# Design review: an antibody Fv against a TfoX N-terminal domain

The target was a bacterial TfoX N-terminal domain-containing protein, and the binder was an antibody Fv with a heavy and a light chain. All structures and binding outcomes here were computed, and none was measured in an experiment.

Target sequence: MTHSEILADRIRQALAHLFSVKEQKMIGGHSFMVNGKLCVGVYGSGDMLLRCDPKETDELLTRKGARWAEMNGKPMAKGWVLISSEGLTSQKDFDDWIGVALDFNRKRSQ

Starting design: VH: EVQLLESGGGLVQPGGSLRLSCAASGFTFRYHMMSWVRQAPGKGLEWVSTINRYGYFSYDAESVKGRFTISRDNSKNTLYLQMNSLRAEDTAVYYCAKEEEIRTGGRWSDALGPWGQGTLVTVSS VL: QSALTQPRSVSGSPGQSVTISCTGTRSDIGGYNDLSWYQQHPGKAPKVIIYDVSNRASGVPDRFSGSKSGNTASLTISGLQAEDEADYYCSAAGDKDWLFGGGTKVTVL

Co-folded model of the target and the binder:
Amino acid sequence: MTHSEILADRIRQALAHLFSVKEQKMIGGHSFMVNGKLCVGVYGSGDMLLRCDPKETDELLTRKGARWAEMNGKPMAKGWVLISSEGLTSQKDFDDWIGVALDFNRKRSQ
Amino acid sequence: EVQLLESGGGLVQPGGSLRLSCAASGFTFRYHMMSWVRQAPGKGLEWVSTINRYGYFSYDAESVKGRFTISRDNSKNTLYLQMNSLRAEDTAVYYCAKEEEIRTGGRWSDALGPWGQGTLVTVSS
Amino acid sequence: QSALTQPRSVSGSPGQSVTISCTGTRSDIGGYNDLSWYQQHPGKAPKVIIYDVSNRASGVPDRFSGSKSGNTASLTISGLQAEDEADYYCSAAGDKDWLFGGGTKVTVL
Repeated sequence: MTHSEILADRIRQALAHLFSVKEQKMIGGHSFMVNGKLCVGVYGSGDMLLRCDPKETDELLTRKGARWAEMNGKPMAKGWVLISSEGLTSQKDFDDWIGVALDFNRKRSQ
Repeated sequence: EVQLLESGGGLVQPGGSLRLSCAASGFTFRYHMMSWVRQAPGKGLEWVSTINRYGYFSYDAESVKGRFTISRDNSKNTLYLQMNSLRAEDTAVYYCAKEEEIRTGGRWSDALGPWGQGTLVTVSS
Repeated sequence: QSALTQPRSVSGSPGQSVTISCTGTRSDIGGYNDLSWYQQHPGKAPKVIIYDVSNRASGVPDRFSGSKSGNTASLTISGLQAEDEADYYCSAAGDKDWLFGGGTKVTVL
């Protein structure tokens, strides 16, 4: 299995308890929609892309493995972060990032 | 200065329940994982439970799994431990501890600190 | 599962050095990287004194040092002083949990 497929399986397992999860292919990636909204995705060769609160983005970028999500070499707007494998190694680090995405997804669905 | 103030300990009979609280101040509470660690009288430290920053994930020691539930309210800067089906071996001082993420020389590491003063739970008939 | 093994006690005279070992049976020591040491005086909460094997926490005197070889970490207290008499715990951050050693009582003779 590729690193991207391994990461997708980890995300799928972490979201398995939720009712409304749909997987969607996209150019350069694989996204997980929760309650009809983009929550997390697999990007590039195995990085995790996540939606987060734009107001929290600067703090999140100070954490292990986090960087600006980019398109064509340009940073995306606040509210997106990309997490390298370094930031996803331990289960608690991985779960923490999933929690960030789920917290924002919940706020958007209310 | 970081402060952690535990409360809710006391005397309870086996099979009873207690809810511990830990009031946090002096740091941005939602940025940190939090843990409970206990110490039976005259014994060593034993990790009990950990909760992540937003409360979506938690992890329990095998000795308490299914009986204890860690939770947090980030709007109140408060950590909780709901203890059900208490046993004599749960008798201990319960400490609330902040998880610290530390970066040194490009490396990340974790440590527990600071700790609260602890609250005593005594399970006795 | 695996416990971190520490000696029950060590002792030394003022000015001497003592070393406390902490041995894991497998990857309990870490993957070698997330090992910390805690000092606990009687009736007090523990406090971290060493993190990431060898880095001193803020305010900790340089007579406290940590190292690791294989699956064994060591805490060394050089220039032993009376206030160093306390219990010392090693701890490892696991994938989902925290492990503690059984604790070592340091006695200053």

Residues are numbered sequentially along each chain, with no antibody numbering scheme. Binder residues are labelled heavy or light.

## How the starting design sat

The heavy CDR2 loop lay along a helical stretch of the target running from Q91 to R106. Heavy Y59 hydrogen-bonded to target D95, heavy F57 rested against target D95 and I98, and heavy R53 formed a salt bridge with target D96. Farther along, heavy Y54 and Y56 covered target G99, V100, L102 and D103. Heavy M33 and the light CDR3 loop met the other end of this stretch, around target K92.

A second patch completed the site. Heavy R30 paired with target E56, heavy Y31 touched target E59, and heavy W108 lay against target R63 and K64. Each step below was made on the working design, the best one up to that point, and compared with it.

## Heavy CDR2 aromatics and light CDR3

The first step combined heavy F57R with light A93V, and the prediction was a large setback. Heavy F57 had offered a flat, nonpolar face to target D95 and I98, while light A93 had made no steady contact. The variant could not be placed on the target with confidence, so its contacts were unknown. A charged side chain beside an isoleucine was a plausible cause, but the two edits could not be separated. Neither was kept.

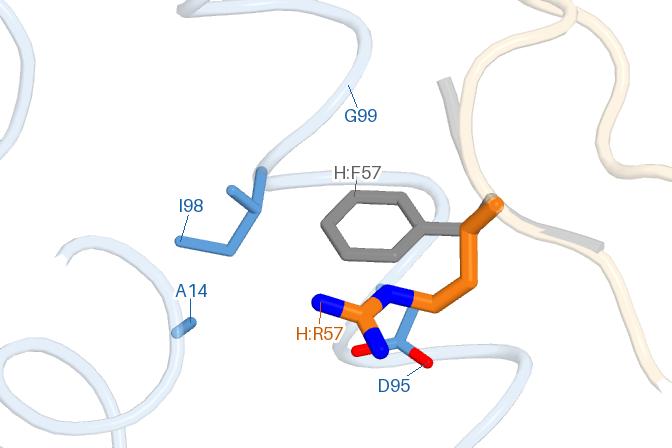
Heavy F57R near target D95, I98 and G99, with the variant laid onto the earlier design's pose, the old side chain in gray, the new one in orange and target residues in blue. Only one of the repeated predictions is pictured each time, with dashes for its possible hydrogen bonds; the text follows the consensus of the predictions, so the two can differ.

With heavy F57K alone in place, predicted binding was weaker than for the working design. Again no reliable pose emerged. Lysine could in principle have paired with target D95, but that possibility apparently did not make up for losing the ring against target I98. The phenylalanine stayed.

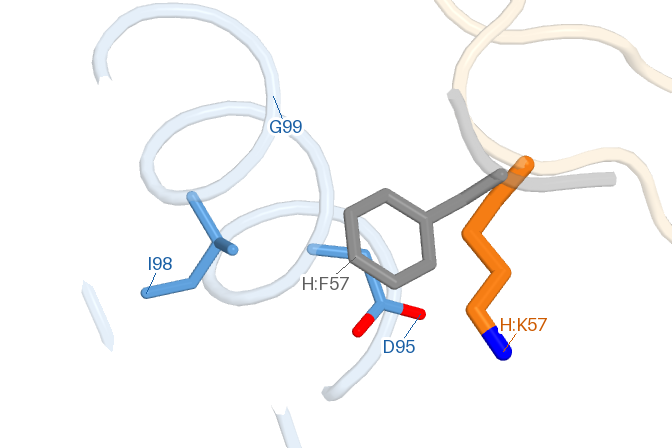
Heavy F57K beside target D95, I98 and G99.

Introducing light A93D/K96R raised predicted binding. Where the alanine had made no lasting contact, light D93 formed a salt bridge with target K92. Light R96 kept the lysine's contact with target Q91 and added a hydrogen bond, something arginine's broad guanidinium group does readily. Either new interaction could have contributed, and both edits entered the working design.

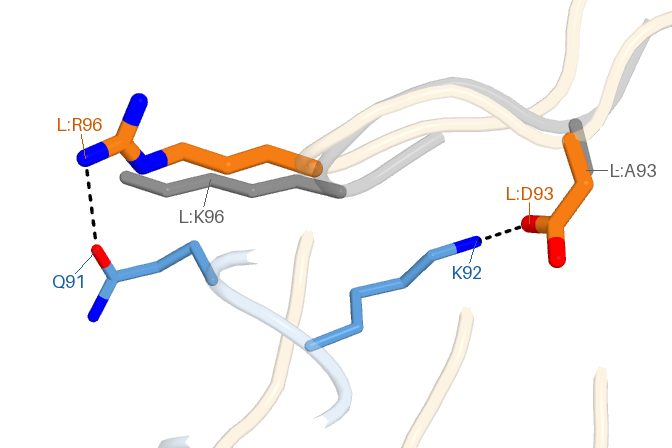
Light A93D/K96R with target Q91 and K92.

The next step, heavy Y56F/F57L, came out as a large computed setback. Heavy Y56 had lain across target G99, L102 and D103 and hydrogen-bonded to target R106. Phenylalanine lacked its hydroxyl, and leucine removed the neighbouring ring from target D95 and I98. These looked like conservative edits, yet together they left the binding pose uncertain. Their separate costs were unknown, and both were dropped.

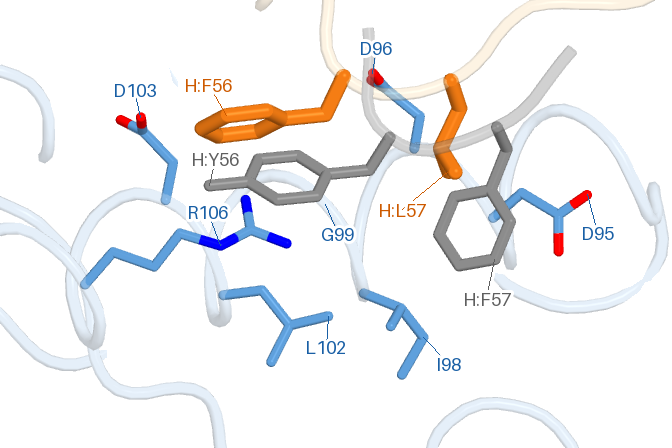
Heavy Y56F/F57L with target D95, I98, G99, L102, D103 and R106.

With light D95S, the model bound more weakly than the working design. The aspartate had rested against target Q91 and hydrogen-bonded to its backbone. Serine retained only the backbone-to-backbone bond with target K92, and light R96 also lost its bond to target Q91. A new hydrogen bond from heavy Y54 to target E56 did not compensate. Serine was probably too short to hold this corner, and the edit was set aside.

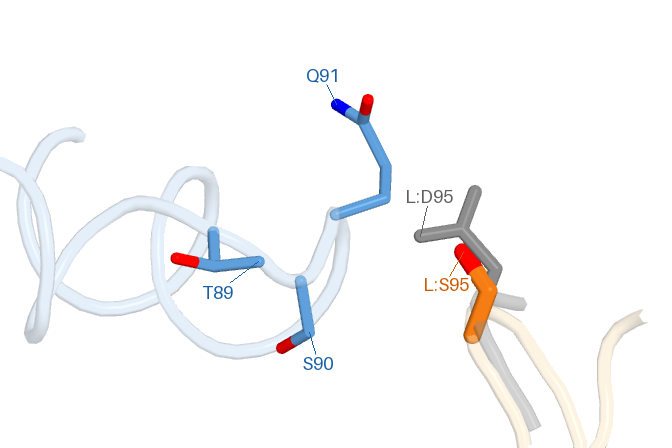
Light D95S near target T89, S90 and Q91.

## Heavy CDR2 around target D95 and D96

Introducing heavy N52T raised predicted binding by a large margin. The asparagine had only grazed target D95 and D96, whereas threonine settled against target D96. Elsewhere, heavy E101 gained a hydrogen bond to the backbone of target K64. The compact, branched side chain may have fitted the space better and let the neighbouring loops seat more closely. Heavy T52 was carried forward.

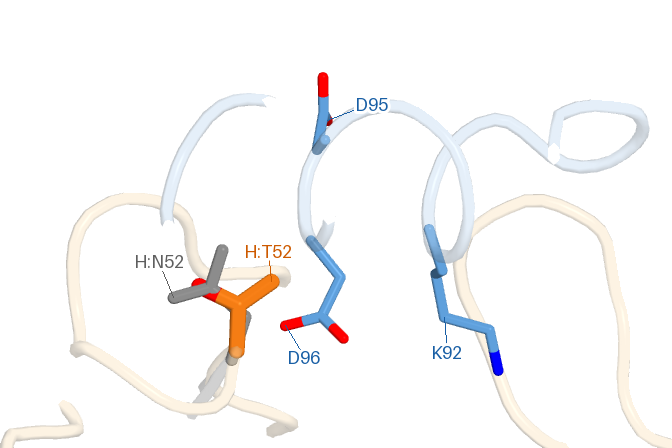
Heavy N52T beside target K92, D95 and D96.

Heavy F57I amounted to a large predicted setback. Isoleucine still touched target D95 but no longer reached target I98. Because the replacement was itself hydrophobic, the result suggested that this position needed the reach and flat shape of the ring as well as its nonpolar character. That reading also fitted the earlier arginine, lysine and leucine variants. Heavy F57 was retained.

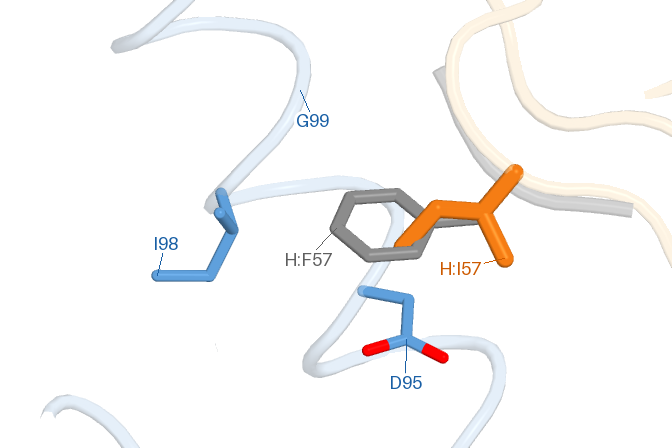
Heavy F57I with target D95, I98 and G99.

With heavy T52Y in place, predicted binding was far weaker than for the working design. Threonine had sat against target D96, and the tyrosine variant had no dependable pose. A large ring most likely could not fit where the small side chain had, so threonine stayed.

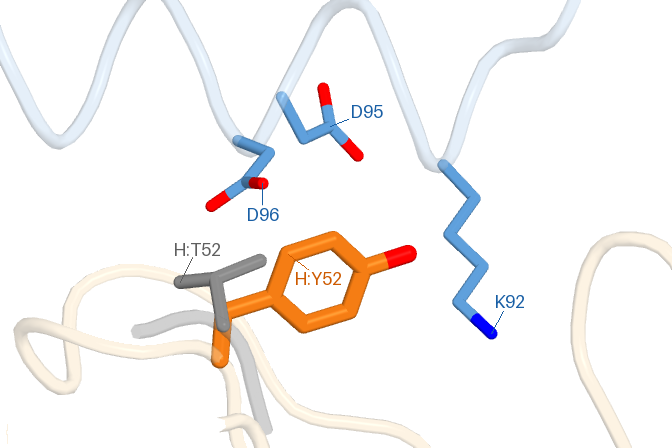
Heavy T52Y near target K92, D95 and D96.

Introducing heavy R53S left predicted binding essentially intact. The arginine had formed a salt bridge with target D96, but it also lay against the like-charged target R63. Serine gave up both, kept the backbone hydrogen bond to target D96 and added another hydrogen bond to that residue. Heavy Y31 gained contact with target E56 and L60, and heavy Y56 bonded to target D103. Gains and losses seemed to cancel, and the working design kept its arginine.

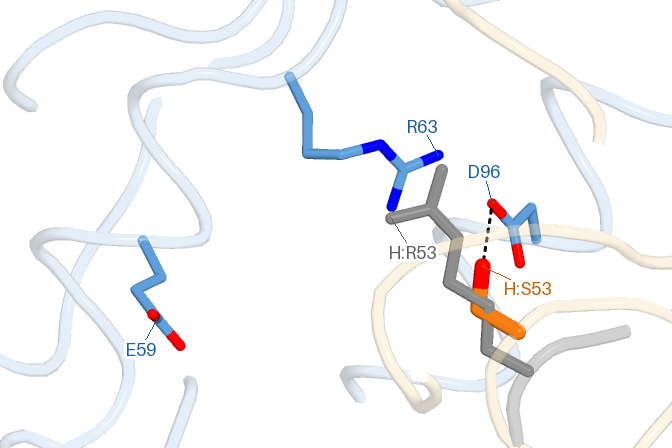
Heavy R53S with target E59, R63 and D96.

## The flanking contacts and the heavy CDR1 and CDR2 loops

The charge reversal light D93K was a neutral change in the prediction. The salt bridge to target K92 disappeared, but the lysine lay against that residue and paired with target D93, at the price of approaching the positive target K64. With both charges nearby on the target, either sign could apparently find a partner. Light D93 remained.

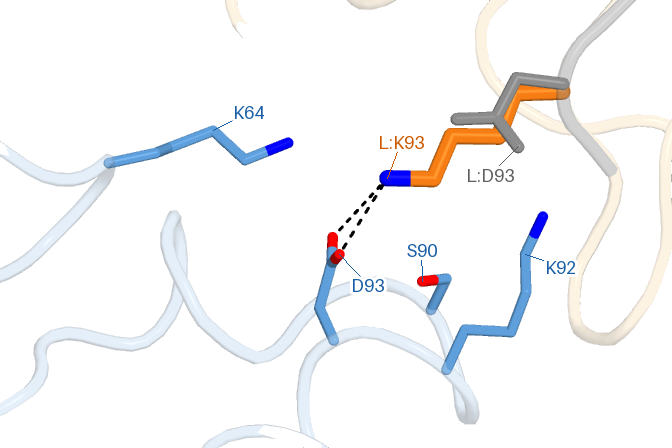
Light D93K among target K64, S90, K92 and D93.

With heavy Y56H, computed binding was weaker than for the working design. Histidine still covered target G99 and L102, but lost the contact with target D103 and the hydrogen bond to target R106. Heavy E101 also lost its bond to the target K64 backbone. The smaller ring probably could not span as much of the helix as tyrosine, and it was not adopted.

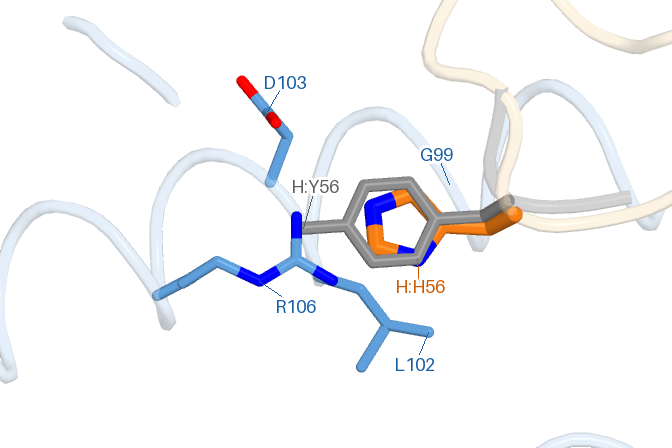
Heavy Y56H with target G99, L102, D103 and R106.

Introducing heavy R30K left modelled binding about where it was. Lysine made the same salt bridge with target E56 as arginine had, suggesting that either long, positive side chain could serve. The working design was unchanged.

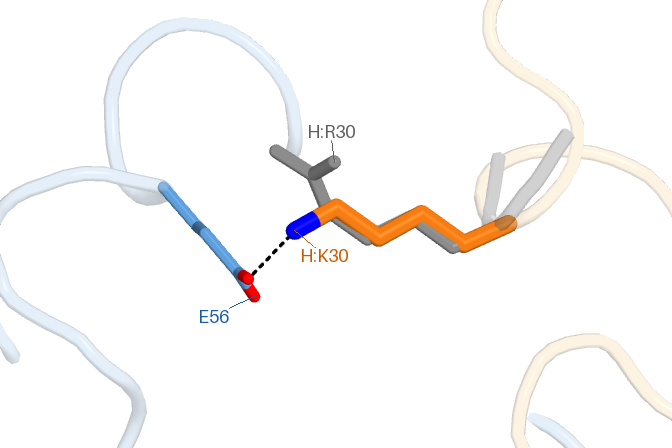
Heavy R30K beside target E56.

For heavy M33I/T52E, the predicted result was a large setback. Methionine had touched both target K92 and D96, while isoleucine reached only the latter. Glutamate replaced the threonine's close fit with a negative charge beside target D96. Heavy E101 and light D97 lost their hydrogen bonds to target K64 and K92, respectively. A new salt bridge from heavy E99 to target K92 and contact between heavy Y54 and target G99 did not offset this. Charge repulsion was a likely contributor, though neither edit was tested alone, and both were discarded.

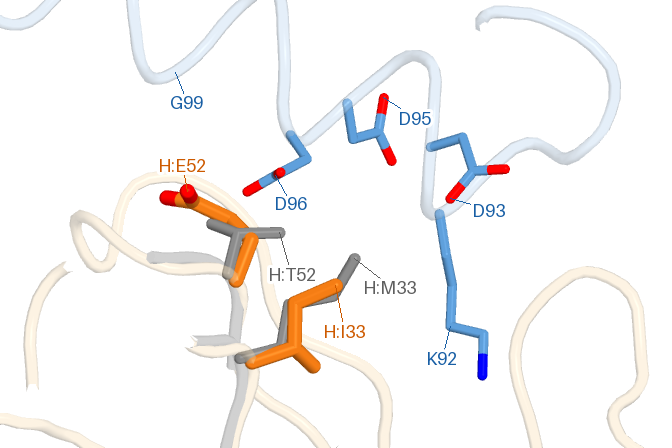
Heavy M33I/T52E with target K92, D93, D95, D96 and G99.

With heavy Y31K and light D95Q together, predicted binding was about the same as for the working design. Heavy K31 kept the contact with target E59 and added a salt bridge to it, and heavy R30 gained one too. Light Q95 preserved both hydrogen bonds to the backbone of target Q91 and K92, while its side chain leaned on target S90 instead of Q91. The contacts did not explain why the extra salt bridges brought no gain, and one edit may have masked the other. Neither was carried forward.

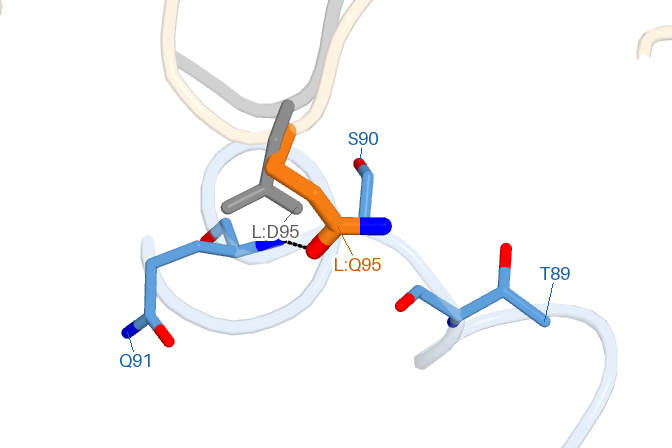
Light D95Q near target T89, S90 and Q91.

Introducing heavy T52R/Y59Q lowered predicted binding sharply. The edits removed the threonine next to target D96 and the tyrosine that had lain against target K92 and D95 and hydrogen-bonded to the latter. The variant's placement was too uncertain to read contacts from. Arginine may have been too bulky despite its favorable charge, as tyrosine seemed to be, but losing the heavy Y59 ring could also have been responsible. Both edits were dropped.

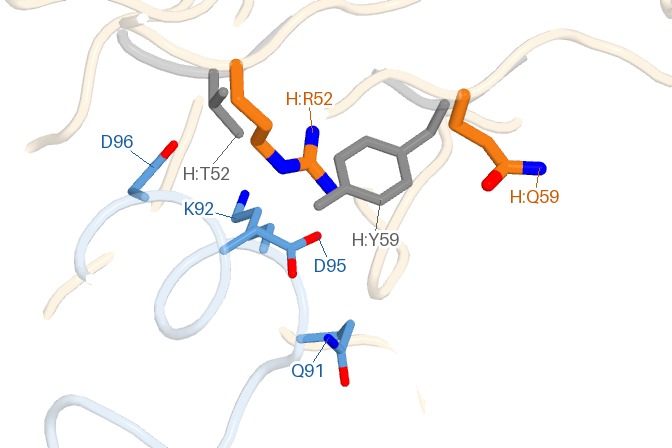
Heavy T52R/Y59Q with target Q91, K92, D95 and D96.

Heavy Y31R on its own was a predicted improvement. Arginine kept the tyrosine's contact with target E59 and added a salt bridge to target E56, along with a backbone hydrogen bond to target R63. Heavy R53 also shifted, giving up its direct contact with target R63, pairing with target E59 and touching target V100. Positive charge appeared to suit this acidic patch, although the earlier lysine, tried with a light-chain edit, had shown no net gain. The edit was kept.

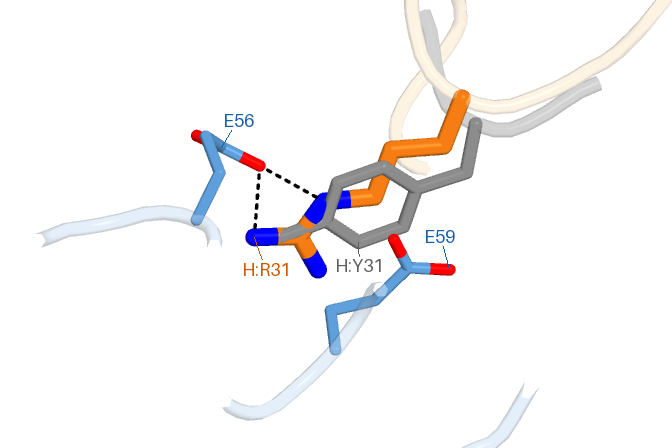
Heavy Y31R with target E56 and E59.

## The resulting complex

The best design overall carried heavy Y31R/N52T and light A93D/K96R. It was predicted to bind far better than the starting design, and its interface was modelled with confidence.

Final design: VH: EVQLLESGGGLVQPGGSLRLSCAASGFTFRRHMMSWVRQAPGKGLEWVSTITRYGYFSYDAESVKGRFTISRDNSKNTLYLQMNSLRAEDTAVYYCAKEEEIRTGGRWSDALGPWGQGTLVTVSS VL: QSALTQPRSVSGSPGQSVTISCTGTRSDIGGYNDLSWYQQHPGKAPKVIIYDVSNRASGVPDRFSGSKSGNTASLTISGLQAEDEADYYCSADGDRDWLFGGGTKVTVL

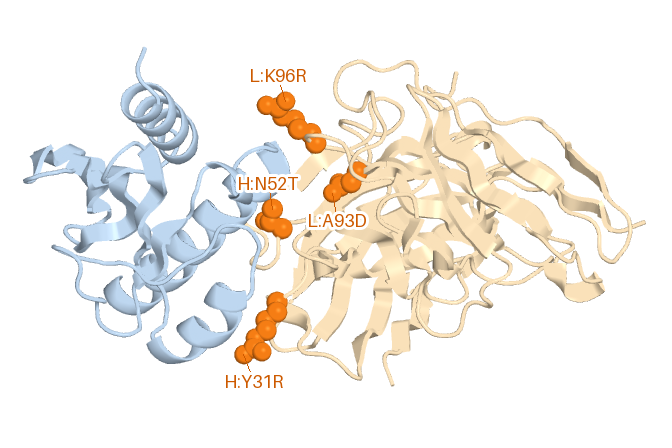
The whole final complex, with the target in pale blue, the binder in pale orange and the side chains that differ from the start as orange spheres.

## What this target wants from a binder

The predictions favored aromatic side chains along the target helix: phenylalanine at heavy 57 against target D95 and I98, and tyrosine at heavy 56 reaching from target G99 to R106. Every variant that replaced either fared worse. Heavy 52 did best with a compact threonine against target D96, and variants with bulky or charged residues there were strongly disfavored. Heavy M33 and Y59 were changed only alongside heavy 52, so their individual importance remained open.

Around this core, the models favored positive charge facing target E56 and E59, with arginine at heavy 31 and either arginine or lysine at heavy 30. Near target Q91 and K92, they favored light D93 and R96 as a pair, and a residue at light 95 able to hydrogen-bond to the target Q91 backbone, which serine did not do. Heavy 53 and light 93, each facing mixed charges, tolerated quite different side chains. The edits to avoid, on these predictions, were those that stripped the heavy CDR2 rings or crowded heavy 52, even when they offered a complementary charge.